Interviewer: One residue stands out at this site, a tryptophan in a loop of the target, a putative DNA-binding protein of the MmcQ/YjbR family from the Bacteroidota/Chlorobiota group. The binder is a nanobody, numbered sequentially along its chain.

Target sequence: MSVEEIQNICRQLPTVTEDIKWGHDLVFSVGEKMFCVVGLDQSPTTASFKVRDDEFEEISNSPGFKPAPYVARYKWVLIEDVNKMKKADWEKYLLQSYELVKNKLPLKVRK

Starting nanobody: EVQLVESGGGLVQAGGSLRLSCVASGIDDDLIFMAWYRQPPGNERDWVATIPGDRISYADSVKGRFTVSRDNAKNTLYLQMNSLEPEDTATYYCWDPFLAIWGQGTLVTVSS

Backbone model:
């Protein structure tokens, strides 16, 4: 997967914005909430996205993945090399992250 | 409810220093990833600095003059601003990009 292919997937989703944030990350958002972050300054290129609670532990402990630094409490994972996942899986997980963020799942509940 | 509150702004002469604070309430966890932005009068918000995990970064216009830090025991993020210039005049905001929450802002005015 290239950065351009990730961009193409995200641009097909309704109301997605993309932006370079903090000088080095390509960020895709819906409703001003981020759902995918691509580390453009990393070699190999990394990405982070939100997953479901019930899959977080399995995915984040899988080879080539880890809990996303600083935001694992929100169930974000980091893939250490964007080439470690096939295009079909990217399409699935990017859509899933987008929907999780857009729908404001109960895991963001107060108290 | 999670809230972010900035403070420490004011009027300062060029060459002077200020320290801004951003206090998070309603969060039991550490402040791990936050950003400072600023909005000069009549302009869009611009990124200033990010404090995060292992990738502290600054906008080129503030490198060497501004330093971010945090005090997790107080849930507080700091922006130390030195060698201030009139172009640094702006309302400064802290922002949590994952909750999509902004503070209300603190005004910094730097006079010649």

How should we read what follows?

Designer: Every structure and binding effect here is a model's prediction, and experiments might disagree. The starting nanobody is the running best until a mutant beats it. It has no reliable pose on the target, so we cannot say what its residues touch.

Interviewer: What does L99Y do in the binder's CDR3?

Designer: The leucine has no known partner, and replacing it is expected to hurt. Tyrosine adds a ring and a hydroxyl, but the pose remains uncertain and offers no explanation.

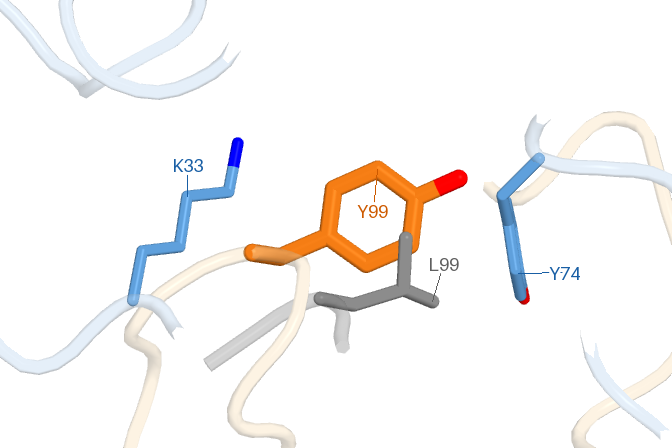
L99Y near target K33 and Y74, with the old side chain gray, the new one orange and target residues blue. Throughout, dashed lines are the polar contacts of just the one model drawn; the text goes by what most predictions agree on, which may be fewer bonds.

Interviewer: And P52T, in CDR2?

Designer: This proline cannot be placed against the target either. The mutation is expected to hurt. Threonine allows the backbone more freedom, which might matter, though no defined interface appears to support that idea.

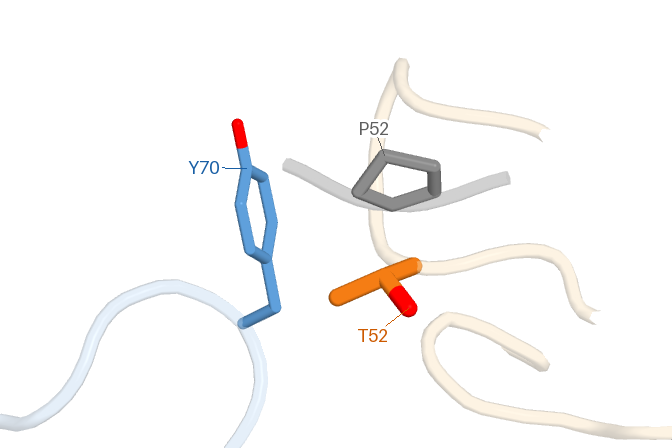
P52T with target Y70.

Interviewer: Suppose CDR2 and CDR3 change together, as in R55K+L99S.

Designer: Neither old residue has a dependable contact, and little difference is expected. Lysine keeps the positive charge, while serine trades a greasy side chain for a small polar one. The binder is still unplaced, and the running best stays.

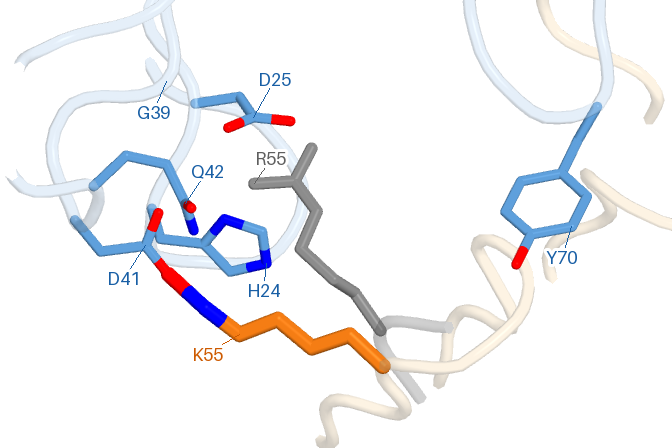
R55K with target H24, D25, G39, D41, Q42 and Y70.

Interviewer: What about F33I+R55V?

Designer: That removes a CDR1 ring and the CDR2 arginine, both without assigned partners. The pair is expected to hurt. Both replacements are branched and hydrophobic, but with no trustworthy pose I cannot blame either one.

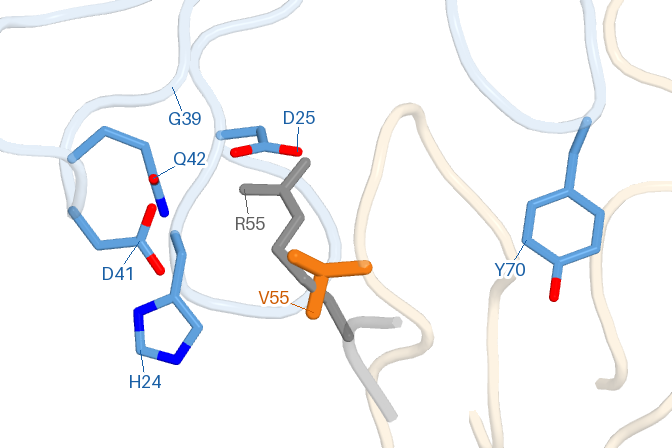
R55V with target H24, D25, G39, D41, Q42 and Y70.

Interviewer: How does A100S fare?

Designer: This CDR3 alanine has no established contact, and the expected effect is neutral. Adding a hydroxyl leaves the docking unresolved, so the mutation is not kept.

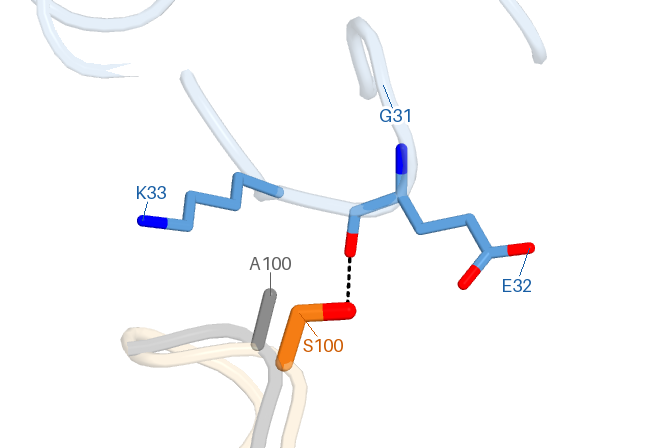
A100S with target G31, E32 and K33.

Interviewer: Take R55N+W95Y.

Designer: What the arginine and the CDR3 tryptophan touch is unknown. This mutant is expected neither to help nor to hurt. It loses a charge and shrinks a ring without finding a clear pose, and it is set aside.

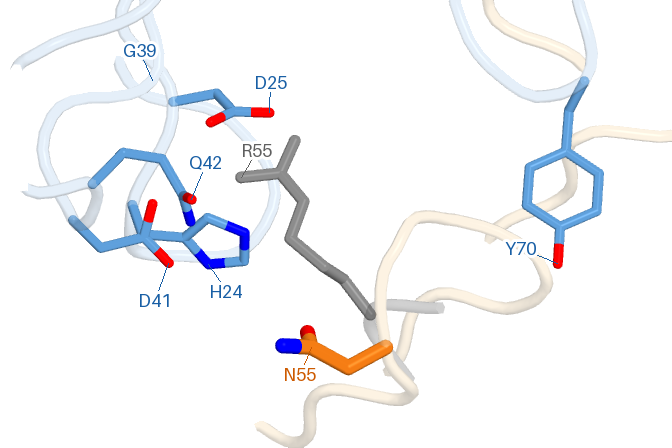
R55N with target H24, D25, G39, D41, Q42 and Y70.

Interviewer: What happens with F33L+D96I?

Designer: The CDR1 phenylalanine and CDR3 aspartate have no identifiable partners. Replacing them is expected to hurt. Two aliphatic side chains produce no convincing interface, so the cause stays open.

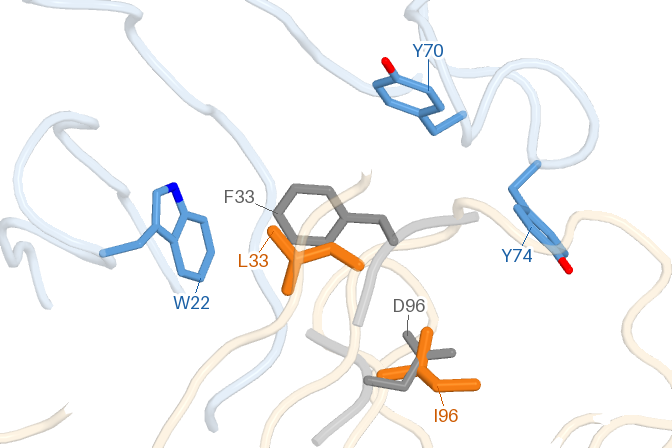
F33L+D96I with target W22, Y70 and Y74.

Interviewer: And D29Q+D96F?

Designer: Here two aspartates go, from CDR1 and CDR3, neither with a known contact. This too is expected to hurt. Both mutants that make binder position 96 hydrophobic do worse, but each carries another mutation and lacks a firm pose, so the case for the aspartate is only suggestive.

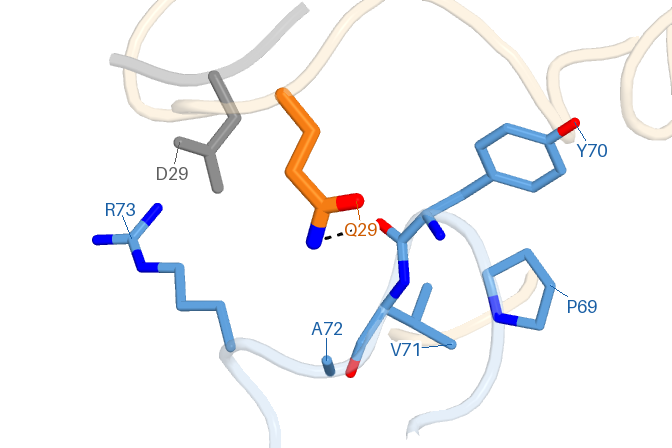
D29Q, with the old binder laid onto the new pose, beside target P69, Y70, V71, A72 and R73.

Interviewer: What is the prediction for P52I+F98M?

Designer: The CDR2 proline and CDR3 phenylalanine have no settled place on the target, and the combination is expected to hurt. Isoleucine and methionine gain no reliable contacts, and their effects cannot be separated.

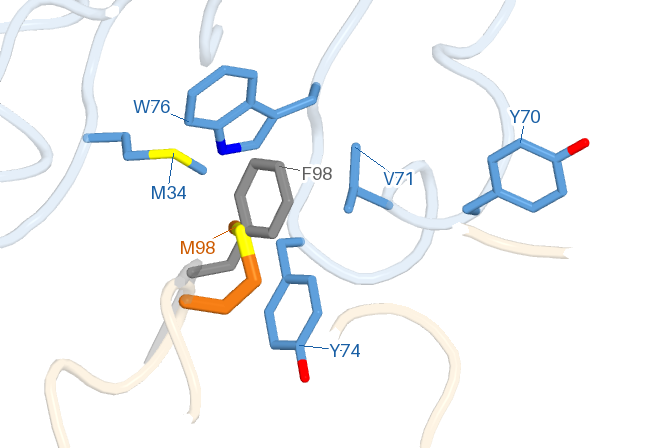
F98M with target M34, Y70, V71, Y74 and W76.

Interviewer: How about S57L+F98L?

Designer: The serine is in CDR2 and, like the phenylalanine, has no defined partner. Leucine at both positions is expected to hurt. The model still cannot place the binder, so it gives no structural reason.

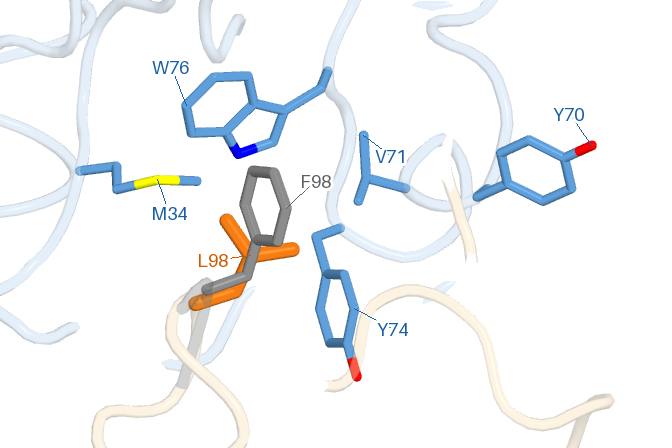
F98L with target M34, Y70, V71, Y74 and W76.

Interviewer: What does R55W do by itself?

Designer: The arginine's contacts are still unknown, and exchanging it for tryptophan is expected to hurt. No clear pose emerges. Mutants with lysine or asparagine here hold level, while those with valine or tryptophan fall behind. That hints at a preference for polar side chains, though only tryptophan is tried alone.

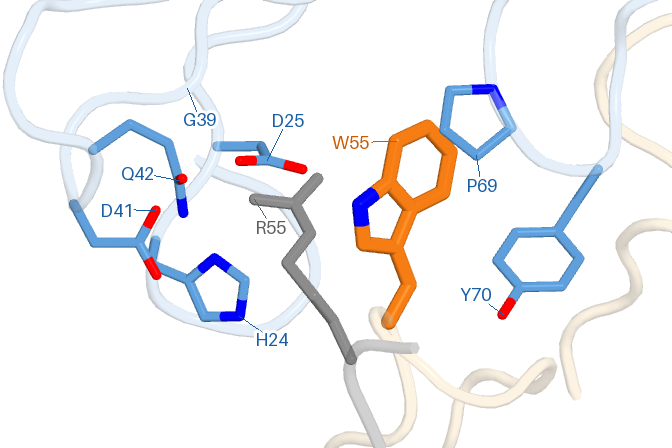
R55W with target H24, D25, G39, D41, Q42, P69 and Y70.

Interviewer: Consider I32E+F98M.

Designer: Neither the CDR1 isoleucine nor the CDR3 phenylalanine has a dependable contact beforehand. Together the mutations are expected to help, and this mutant becomes the running best.

A defined pose now appears. Binder E32 lies against target Y70 and forms a salt bridge with target R73. Binder M98 nestles against target V71, Y74 and W76. Plausibly the glutamate supplies a charge partner that isoleucine cannot, while the flexible methionine adapts to a hydrophobic patch. F98M also occurs in the unfavorable mutant with P52I, so it does not guarantee a gain, and neither mutation is tested alone.

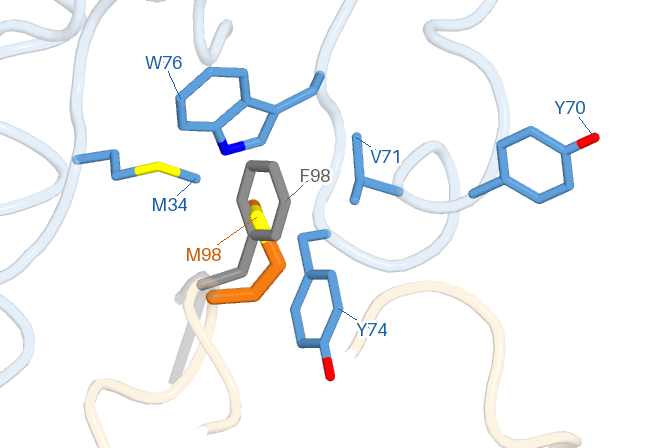
F98M with target M34, Y70, V71, Y74 and W76.

Interviewer: From that running best, what does E32P+P97G do?

Designer: Binder E32 has those contacts with target Y70 and R73, and binder P97, in CDR3, rests on target M34 and W22, the loop tryptophan. Changing both is expected to hurt.

The pose becomes uncertain again. Proline at 32 cannot form a salt bridge, and glycine at 97 removes a nonpolar ring while loosening the loop. Either loss could account for the result.

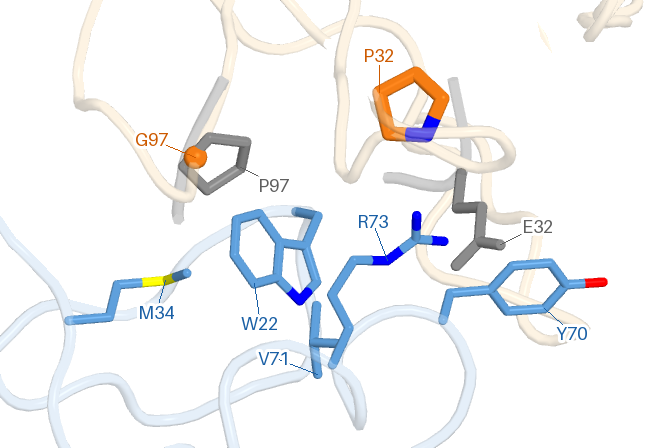
E32P+P97G with target W22, M34, Y70, V71 and R73.

Interviewer: And F33V+L99V?

Designer: In the running best, binder F33 presses against target W22 and V71, and binder L99 against target Y74. The two valines are expected to hurt badly.

No dependable pose survives. Valine is hydrophobic too, but shorter, so the likely problem is that it cannot reach the surfaces the larger side chains cover. How the damage divides between the positions is unknown.

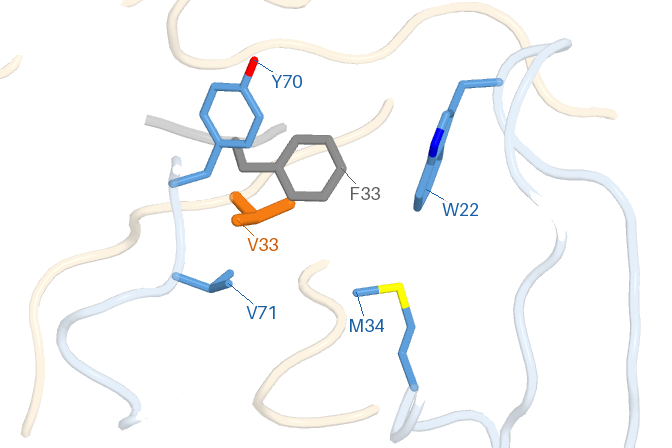
F33V with target W22, M34, Y70 and V71.

Interviewer: What about D29E+P52F?

Designer: Binder D29 lies against target R73 and makes a salt bridge to it, while binder P52 has no consistent contact. This pair is expected to help, and it joins I32E+F98M in the running best.

Binder E29 keeps the same interactions with R73, using a longer side chain. Binder F52 now meets target P69 and Y70, although binder F33 loses its contact with target V71. Aromatic rings sit well against proline and tyrosine, so the added packing is a plausible reason, but the glutamate may contribute. The earlier threonine and isoleucine at 52 lack that ring, and they come in a binder with no settled pose.

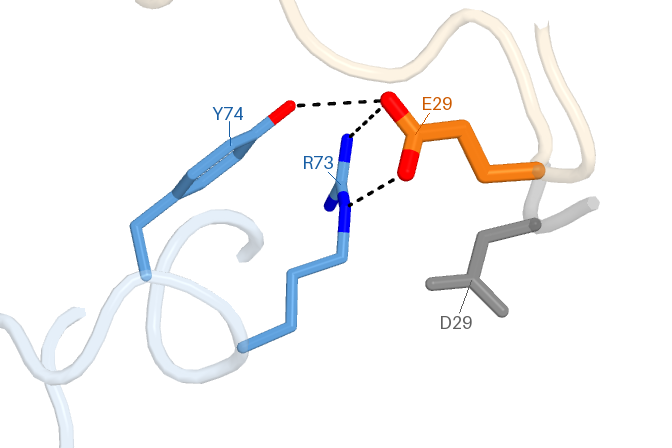
D29E with target R73 and Y74.

Interviewer: What does S57D do in CDR2?

Designer: The serine only grazes target W22 and H24. Aspartate there is expected to help greatly, and it is carried into the running best.

Binder D57 makes a hydrogen bond to target H24. A carboxylate reaches farther than serine's hydroxyl and is a good acceptor for histidine, so it probably turns a marginal contact into a specific one. Because this mutation comes alone, the predicted gain belongs to it. The earlier leucine could not form such a bond, though that mutant also changes position 98.

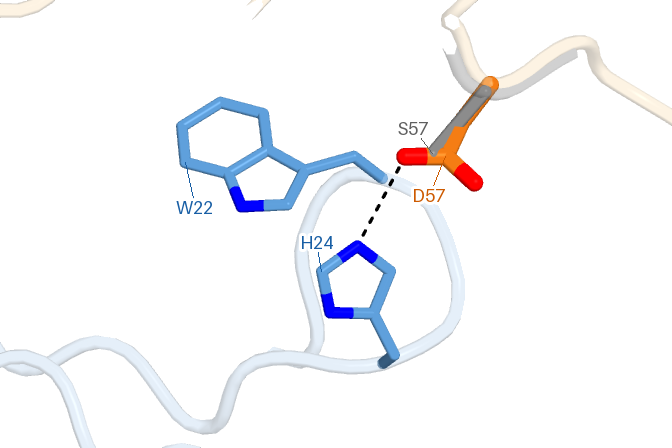
S57D with target W22 and H24.

Interviewer: Where does that leave the design?

Designer: The overall best carries D29E+I32E+P52F+S57D+F98M. It is predicted to bind far better than the start, with a confidently modelled interface.

Final nanobody: EVQLVESGGGLVQAGGSLRLSCVASGIDEDLEFMAWYRQPPGNERDWVATIFGDRIDYADSVKGRFTVSRDNAKNTLYLQMNSLEPEDTATYYCWDPMLAIWGQGTLVTVSS

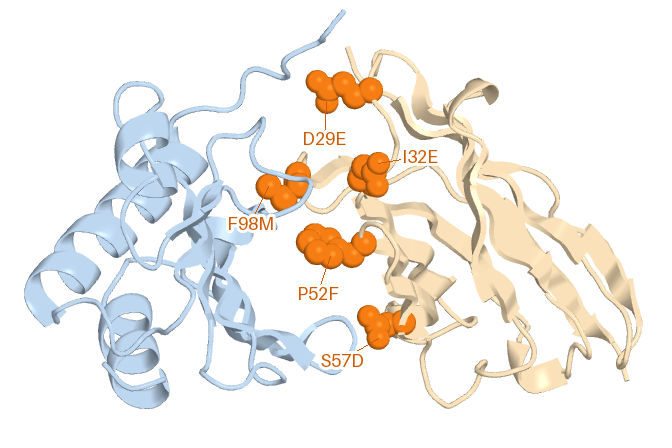
The whole final complex, with the target pale blue, the binder pale orange and side chains that differ from the start as orange spheres.

Interviewer: So what does this target want from a binder?

Designer: The predictions favor a hydrophobic center with polar partners around it. Target W22 is covered by binder F33 and P97, which also meet target M34, along with T50 and the framework residue W47. Target V71, Y74 and W76 accommodate methionine at binder 98, with binder L99 adding to the cover on Y74. Target P69 and Y70 suit an aromatic ring at binder 52. Binder W95 and A100 rest against the target's own E32, and A100 also touches target K33.

Among the polar contacts, target R73 pairs with an acid at binder 29. Binder E32 still lies on target Y70, but its salt bridge is absent from the final model. Target H24 hydrogen-bonds with binder D57 and R55, and that arginine also forms a salt bridge with target D41. The aspartate at 57 has the clearest individual support.

The predictions discourage shrinking binder F33 and L99 together, replacing E32 and P97 with proline and glycine, and, more tentatively, putting hydrophobic side chains at 55 or 96. They favor nonpolar side chains long enough to reach the target's aromatic rings, and acids placed beside its arginine and histidine.